Interviewer: The binder covers a helical face and a neighbouring loop of the target, cofilin from Basidiomycota.

The target sequence is: MYRLDRKSKYIIYAISDDSKEIVVEKVSEAQSYDDFLEDLPSGSCRYAVYDFEYCAEETEGKRNKLCFFTWSPDDAKIKNKMVYAASKRALREALVGIALEIQGTDASEVAYQTVLEKALKR

The starting binder, a nanobody, is: QVQLQESGGGLVQAGGSLRLSCAVSGITGPPSNMYWYRQAPGKQRELVAIITIGGYAAYADSAKGRFTISRDNTKNTVYLQMDNLKPEDTAVYYCNAEYRRREYWGQGTQVTVSS

The predicted pose of the binder on its target:
């Protein structure tokens, strides 16, 4: 349903204007994490799936963890935050292979280093 | 004509329970999101709970653990089970439904919690 193919790096999801469903807003092949962060808007909530690439340990090959983001910025309206909180489980249950879940309310909580640290602890 | 009819309000002592209902008529399929709001005298109306068309719910902090929203899409009705009521829960409670990109409101039902 809402999974990444081999060419996609991340997907941004939004709740439809009629509030009936969660829709794909954007699919991106952009490889920079900063491009992903630019797609997380101020003032409104989103979900995302990001194929997070990192090096495990010092002897490493590259590894990937599929990350599920709940973007709920502090400046979003309370109704928007509650709608996304209520709808999260419906999307999460449809996603396969999620290794890491990230809740973000500001830039620091979704920063590259923050996600990297969580990925390394697993 | 889309109409929302709340029922189940009343006077209850602190620690008690009430179950609010809101029936939606004048529609040909279920509403999308449905909501309960409340407004105490002199205060702004606040969102208490939401339920999606698929039955997933979220709550304001003041309601978590005490209130339960549910819905019956065959009757187009939303419910709010309110347990362990406190005097601070005293308010007019309003049903709100999203239907075809519009919001519709009920007239409200008074809930009064005495200490």
């Amino acid at each position: 349903m809402y999974r990444l193919d081999r060419k996609s790096k991340y997907i941004i999801y939004a709740i439809s204007d009629d509030s009936k469903e969660i829709v794909v807003e954007k699919v991106s092949e952009a490889q920079s994490y900063d491009d992903f962060l630019e797609d997380l808007p101020s003032g409104s909530c989103r979900y995302a799936v990001y194929d997070f690439e990192y090096c495990a340990e010092e002897t490493e090959g590259k590894r990937n963890k599929l990350c599920f983001f709940t973007w709920s910025p502090d400046d979003a309206k309370i109704k928007n935050k509650m709608v996304y909180a209520a709808s999260k489980r419906a999307l999460r249950e449809a996603l396969v292979g999620i290794a890491l879940e990230i809740q973000g309310t500001d830039a620091s909580e979704v920063a590259y280093q923050t996600v990297l640290e969580k990925a390394l602890k697993r | 004509q889309v109409q929302l009819q709340e029922s189940g309000g009343g006077l209850v002592q602190a620690g008690g329970s009430l179950r609010l209902s809101c029936a939606v008529s004048g529609i040909t399929g279920p509403p999308s999101n449905m909501y309960w709001y409340r407004q105490a005298p002199g205060k702004q109306r606040e969102l208490v709970a939401i339920i999606t068309i698929g039955g997933y719910a979220a709550y304001a902090d003041s309601a978590k653990g005490r209130f339960t929203i549910s819905r019956d899409n065959t009757k187009n009705t939303v419910y709010l089970q309110m347990d362990n009521l406190k005097p601070e829960d005293t308010a007019v409670y309003y049903c709100n439904a999203e239907y075809r990109r519009r919001e519709y409101w009920g007239q409200g039902t008074q809930v009064t919690v005495s200490s």

What does that surface offer?

Designer: The helical stretch runs from K79 to E93, with nonpolar M82, V83, A85 and A86 between charged ends. The loop, D17 to E21, is polar. Numbering is sequential along each chain, not an antibody scheme. All structures and outcomes here are computed, not measured, with binding judged by scoring the modelled interface.

Interviewer: What does A57S do in the binder's CDR2, where alanine only grazes target A86?

Designer: The score is essentially unchanged, so the starting sequence remains the working design. Serine is just as marginal, and its hydroxyl apparently finds no partner.

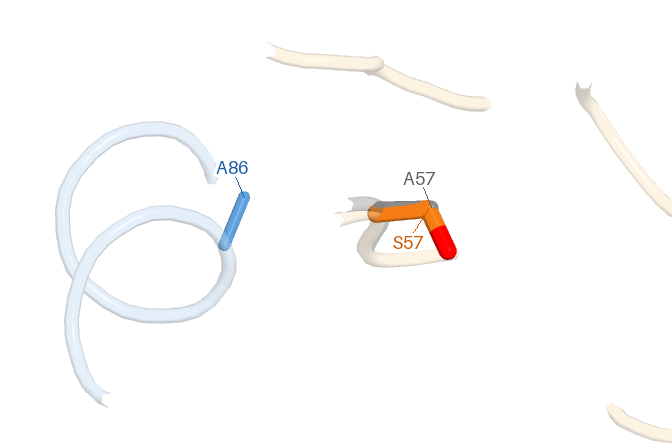
A57S near target A86, with the old side chain gray, the new one orange and target residues blue. Here and below, any dashes link polar atoms that lie close in one sampled model; the text follows the consensus of the predictions, so the two can differ.

Interviewer: And A58S next door, where alanine rests against target A85 and A86?

Designer: This mutant is superior by the score and becomes the working design. Serine keeps both contacts and hydrogen-bonds to the backbone of target M82, probably gaining an anchor for very little bulk.

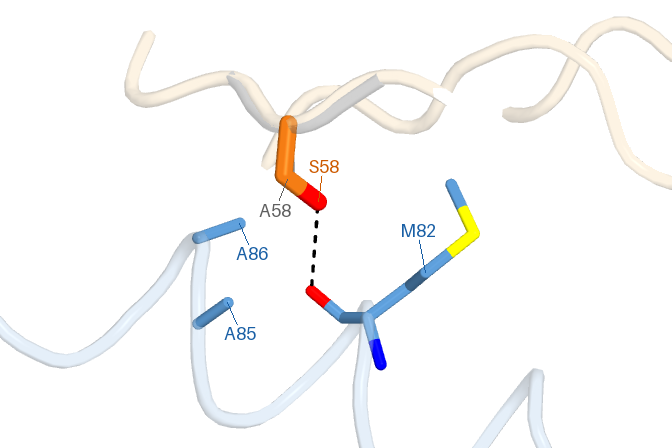
A58S with target M82, A85 and A86.

Interviewer: P31Q replaces a CDR1 proline with no consistent target contact. What happens?

Designer: It is predicted to destabilize the complex greatly. Glutamine just brushes target K20. Binder N33 and I53 gain contacts with the target loop, but S32 loses D18 and S19, and I50 loses A86. Proline's rigid ring may hold CDR1 in shape.

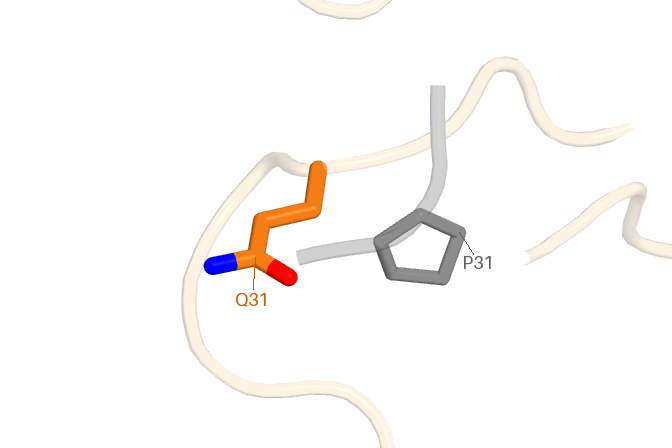
P31Q, with no target residue near enough to draw.

Interviewer: What about I50N, at a CDR2 isoleucine lying against target M82, V83 and A86?

Designer: The mutant is far inferior by the score, and its placement on the target becomes uncertain. A polar amide is probably a poor substitute for a side chain that fits this nonpolar patch.

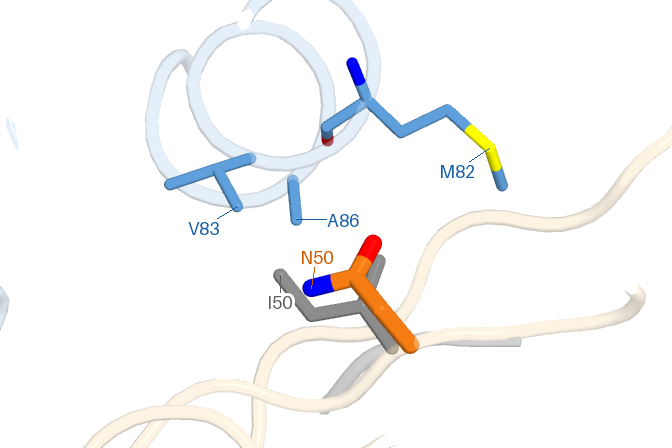
I50N with target M82, V83 and A86.

Interviewer: In CDR3, E103D shortens a glutamate that forms a salt bridge with target K79. Does that matter?

Designer: The score hardly moves, and the working design keeps glutamate. Aspartate only skims K79, but it retains the negative charge, which may suffice while binder E98 also pairs with that lysine.

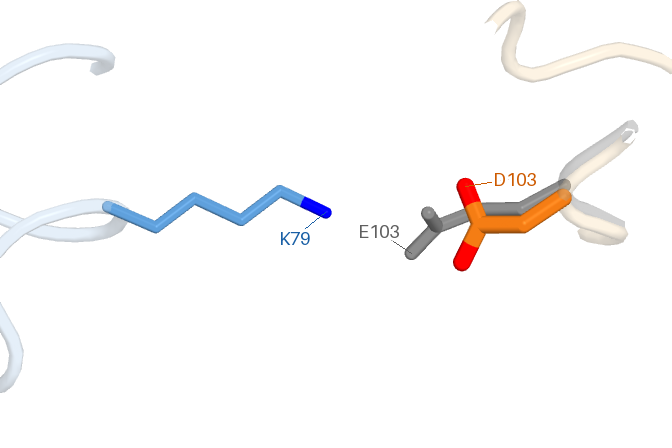
E103D with target K79.

Interviewer: Y56I replaces a CDR2 tyrosine that leans on target R89 and A90 and hydrogen-bonds to E93. How does it fare?

Designer: The prediction is a large destabilization, with no reliable binding arrangement. Isoleucine lacks both ring and hydroxyl, so either loss could be responsible.

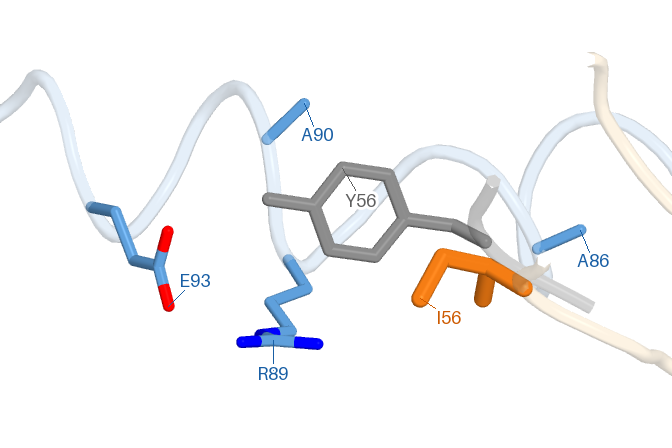
Y56I with target A86, R89, A90 and E93.

Interviewer: T52N/Y56F changes that same tyrosine and a CDR2 threonine touching target A86. What is the result?

Designer: The pair is predicted to stabilize the complex, and both edits enter the working design. N52 hydrogen-bonds to target S87, while F56 keeps R89 and A90 without the E93 bond. Binder I53 gains target K20, and I50 loses A86. Neither edit can be credited alone, but the ring at 56 looks more important than the hydroxyl.

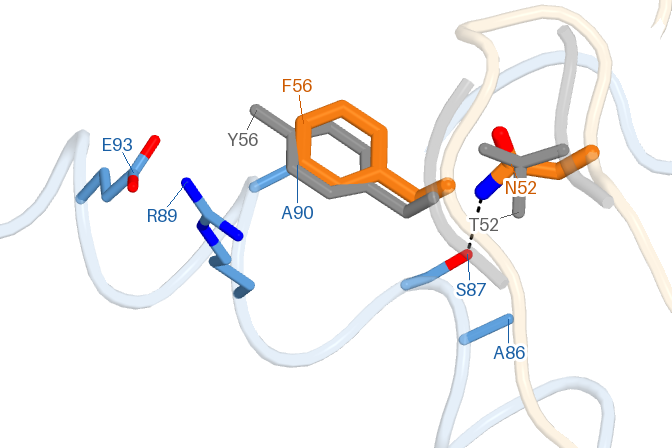
T52N/Y56F with target A86, S87, R89, A90 and E93.

Interviewer: Then N52Q/I53Q, replacing the residues that meet target S87 and K20, respectively?

Designer: By the score it is much inferior, and no dependable complex emerges. The longer amide at 52 may overshoot S87, or glutamine at 53 may suit the lysine's hydrocarbon stem less well than isoleucine does.

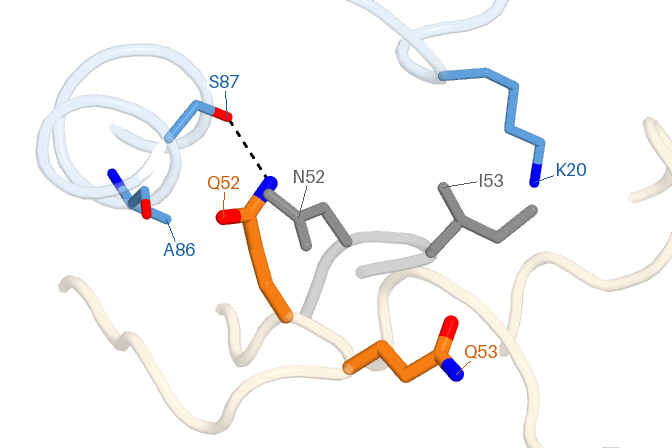
N52Q/I53Q with target K20, A86 and S87.

Interviewer: S58A restores alanine where serine bonds to the target's M82 backbone and touches A85 and A86. What follows?

Designer: The reversal is predicted to destabilize the complex, so serine stays. Alanine keeps A85 and A86 but loses the hydrogen bond, supporting the idea that the hydroxyl helps here.

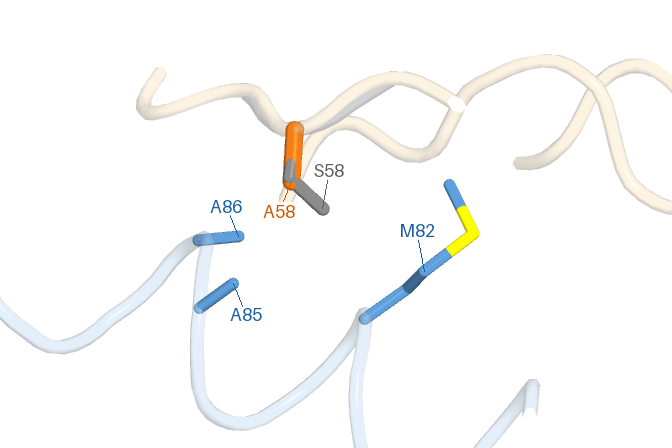
S58A with target M82, A85 and A86.

Interviewer: What does N33W do, at a CDR1 asparagine in faint contact with target S19 and V83?

Designer: It comes out far inferior by the score. Tryptophan presses against S19, V83 and A86 and bonds to the S19 backbone, and binder I50 regains A86. However, binder S32 loses D18 and S19, and N52 loses S87. The bulky ring seems to make its contacts at its neighbours' expense.

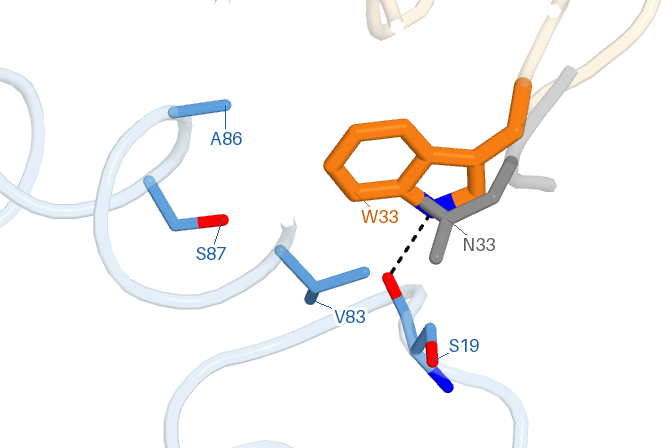
N33W with target S19, V83, A86 and S87.

Interviewer: And N33E, at the same lightly touching asparagine?

Designer: Strong destabilization is predicted, and the binder's position is unresolved. The site may be too confined for either longer side chain, and a charge beside nonpolar target V83 could add a penalty.

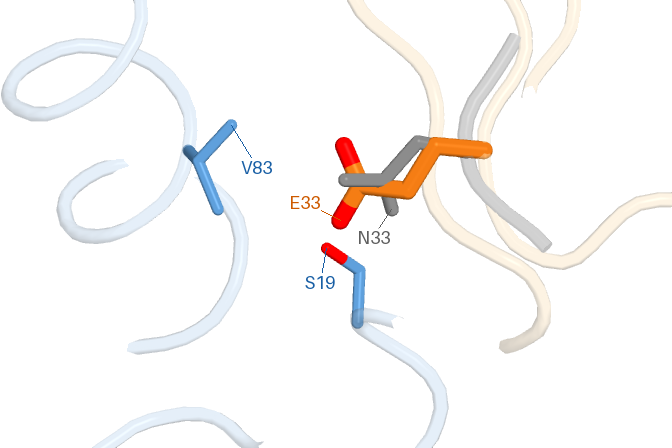
N33E with target S19 and V83.

Interviewer: S58Y/Y59V changes the serine bonded to the target's M82 backbone and a CDR2 tyrosine that grazes M82. What is the outcome?

Designer: This mutant is inferior by a wide margin in the score, without a trustworthy docking position. Tyrosine at 58 plausibly crowds the helix, though Y59V could contribute too.

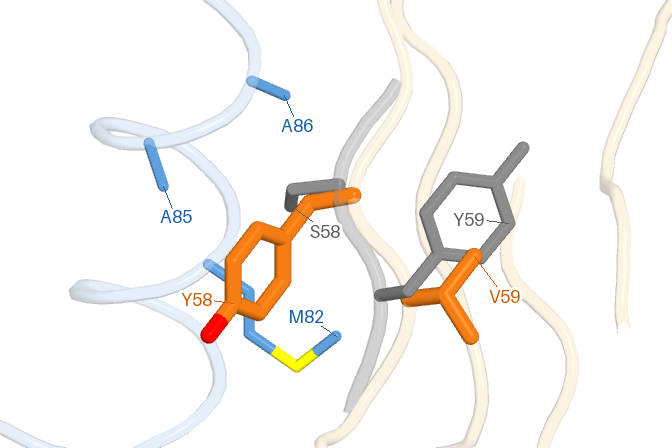
S58Y/Y59V with target M82, A85 and A86.

Interviewer: S32L/S58D changes that serine again, plus a CDR1 serine that bonds to the target's D18 backbone and touches S19. What then?

Designer: Together they are predicted to destabilize the complex severely, leaving its geometry in doubt. Leucine's side chain cannot hydrogen-bond, and aspartate cannot normally donate to a backbone carbonyl, so either could cost an anchor.

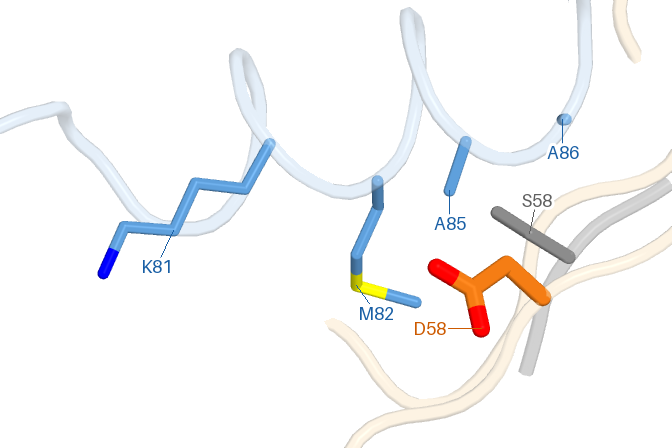
The S58D edit with target K81, M82, A85 and A86.

Interviewer: How about E103I, at the glutamate paired with target K79?

Designer: It is inferior by the score. Isoleucine makes only glancing contact with K79. So does aspartate in the earlier mutant, without penalty, which suggests the negative charge matters more than a close salt bridge.

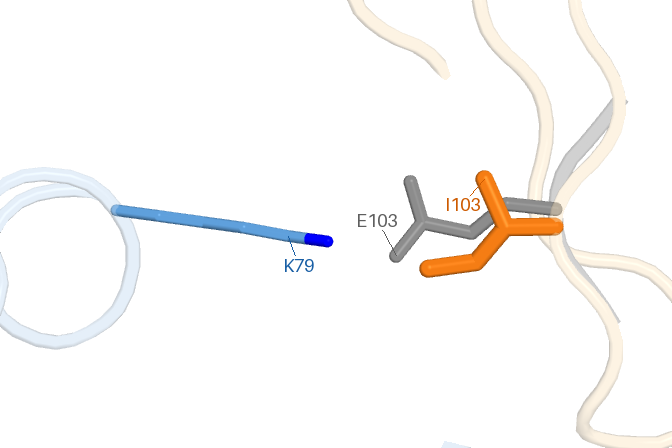
E103I with target K79.

Interviewer: And Y59R, at the tyrosine on the fringe of target M82?

Designer: The complex is predicted to be less stable. Arginine touches M82 just as lightly, so the contacts do not explain the difference.

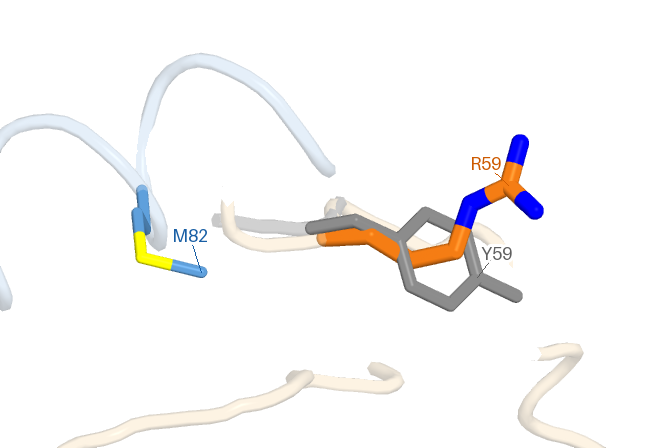
Y59R with target M82.

Interviewer: S32N/N33S swaps two CDR1 residues, one holding target D18 and S19, the other brushing S19 and V83. What does that give?

Designer: The swap is greatly inferior by the score, and the model cannot settle on a binding mode. Both residues stay polar, so exact size and placement probably matter, although the two edits cannot be separated.

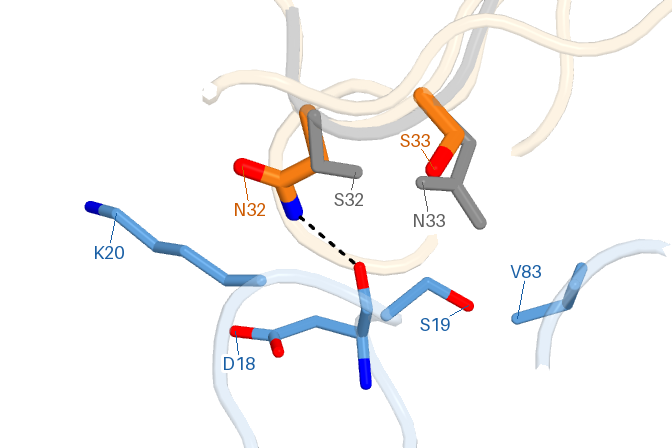
S32N/N33S with target D18, S19, K20 and V83.

Interviewer: What comes of G54W, at a CDR2 glycine without a lasting target contact?

Designer: Stabilization is predicted, and the edit joins the working design. Tryptophan lies against target K20, E21, I22 and A90, apparently filling open space between loop and helix. Binder N33 also gains a hydrogen bond to S19, Y35 reaches V83, and I50 recovers A86.

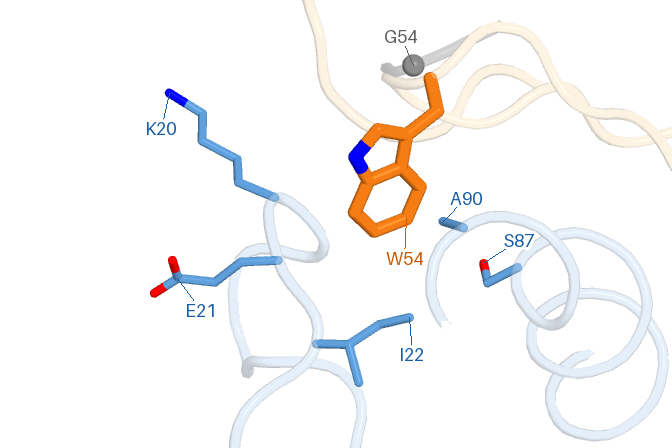
G54W with target K20, E21, I22, S87 and A90.

Interviewer: I50F/W54L replaces that tryptophan and the isoleucine covering target M82, V83 and A86. How does it compare?

Designer: The score rates it far inferior, and no convincing complex forms in the model. Phenylalanine may be too large for the central patch, or leucine may fit the tryptophan's space poorly. Keeping both positions nonpolar is evidently not enough.

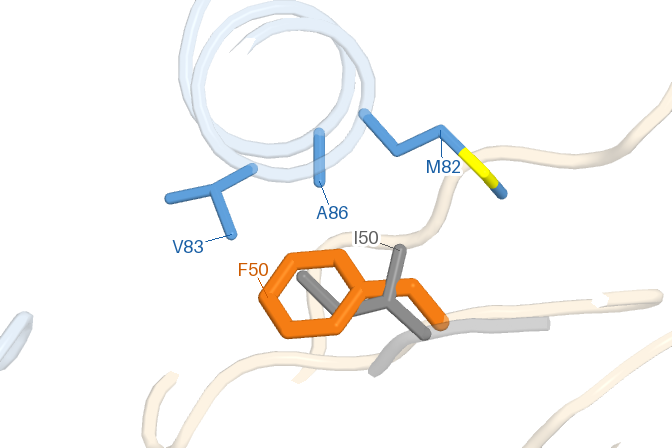
The I50F edit with target M82, V83 and A86.

Interviewer: What about S58A/E103D, changing the serine bonded to target M82 and the glutamate bridging to K79?

Designer: The score is about level, so the working design stands. A58 keeps A85 and A86 without the hydrogen bond, and D103 does form the salt bridge this time. Since S58A alone is inferior earlier, either W54 makes that bond less important or D103 compensates.

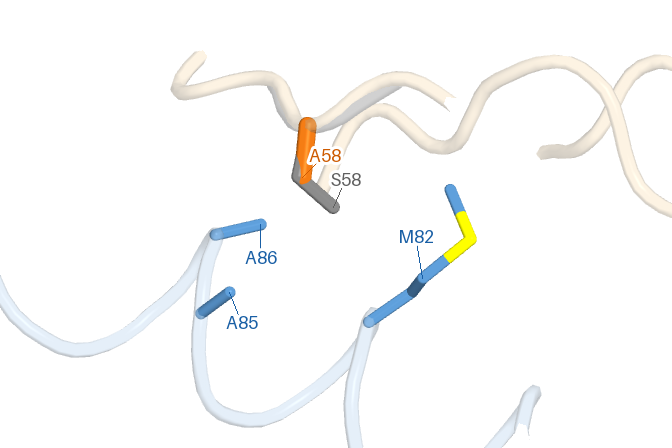
The S58A edit with target M82, A85 and A86.

Interviewer: Which design is best overall?

Designer: The one carrying T52N/G54W/Y56F/A58S, all in CDR2. It is far superior to the start by the score, and its interface is predicted with confidence.

Its sequence is: QVQLQESGGGLVQAGGSLRLSCAVSGITGPPSNMYWYRQAPGKQRELVAIINIWGFASYADSAKGRFTISRDNTKNTVYLQMDNLKPEDTAVYYCNAEYRRREYWGQGTQVTVSS

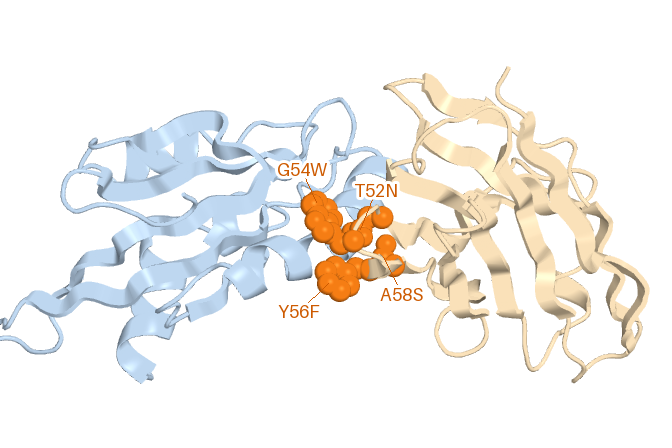
The final complex, with the target pale blue, the binder pale orange and side chains differing from the start as orange spheres.

Interviewer: So what does this target want from a binder?

Designer: The predictions favor a snug nonpolar centre, with binder I50 on target M82, V83 and A86, flanked by Y35 and framework L47. They favor aromatic rings at 54, spanning the K20 to I22 stretch and A90, and at 56, against R89 and A90, with I53 resting on K20.

Compact polar side chains supply the modelled anchors: binder S32 and N33 on the target loop, N52 on S87 and the A86 backbone, and S58 on the M82 backbone, though that last bond is not always needed. Target K79 favors acidic partners, here E98 and either glutamate or aspartate at 103, while binder R101 lies against D17 and D18.

The predictions argue against replacing binder P31 or Y59, putting a polar group at 50, adding bulk or charge at 33, or losing the ring at 56 or the acid at 103. Larger residues at 32, 50 and 58 are also suspect, though they appear only in paired edits.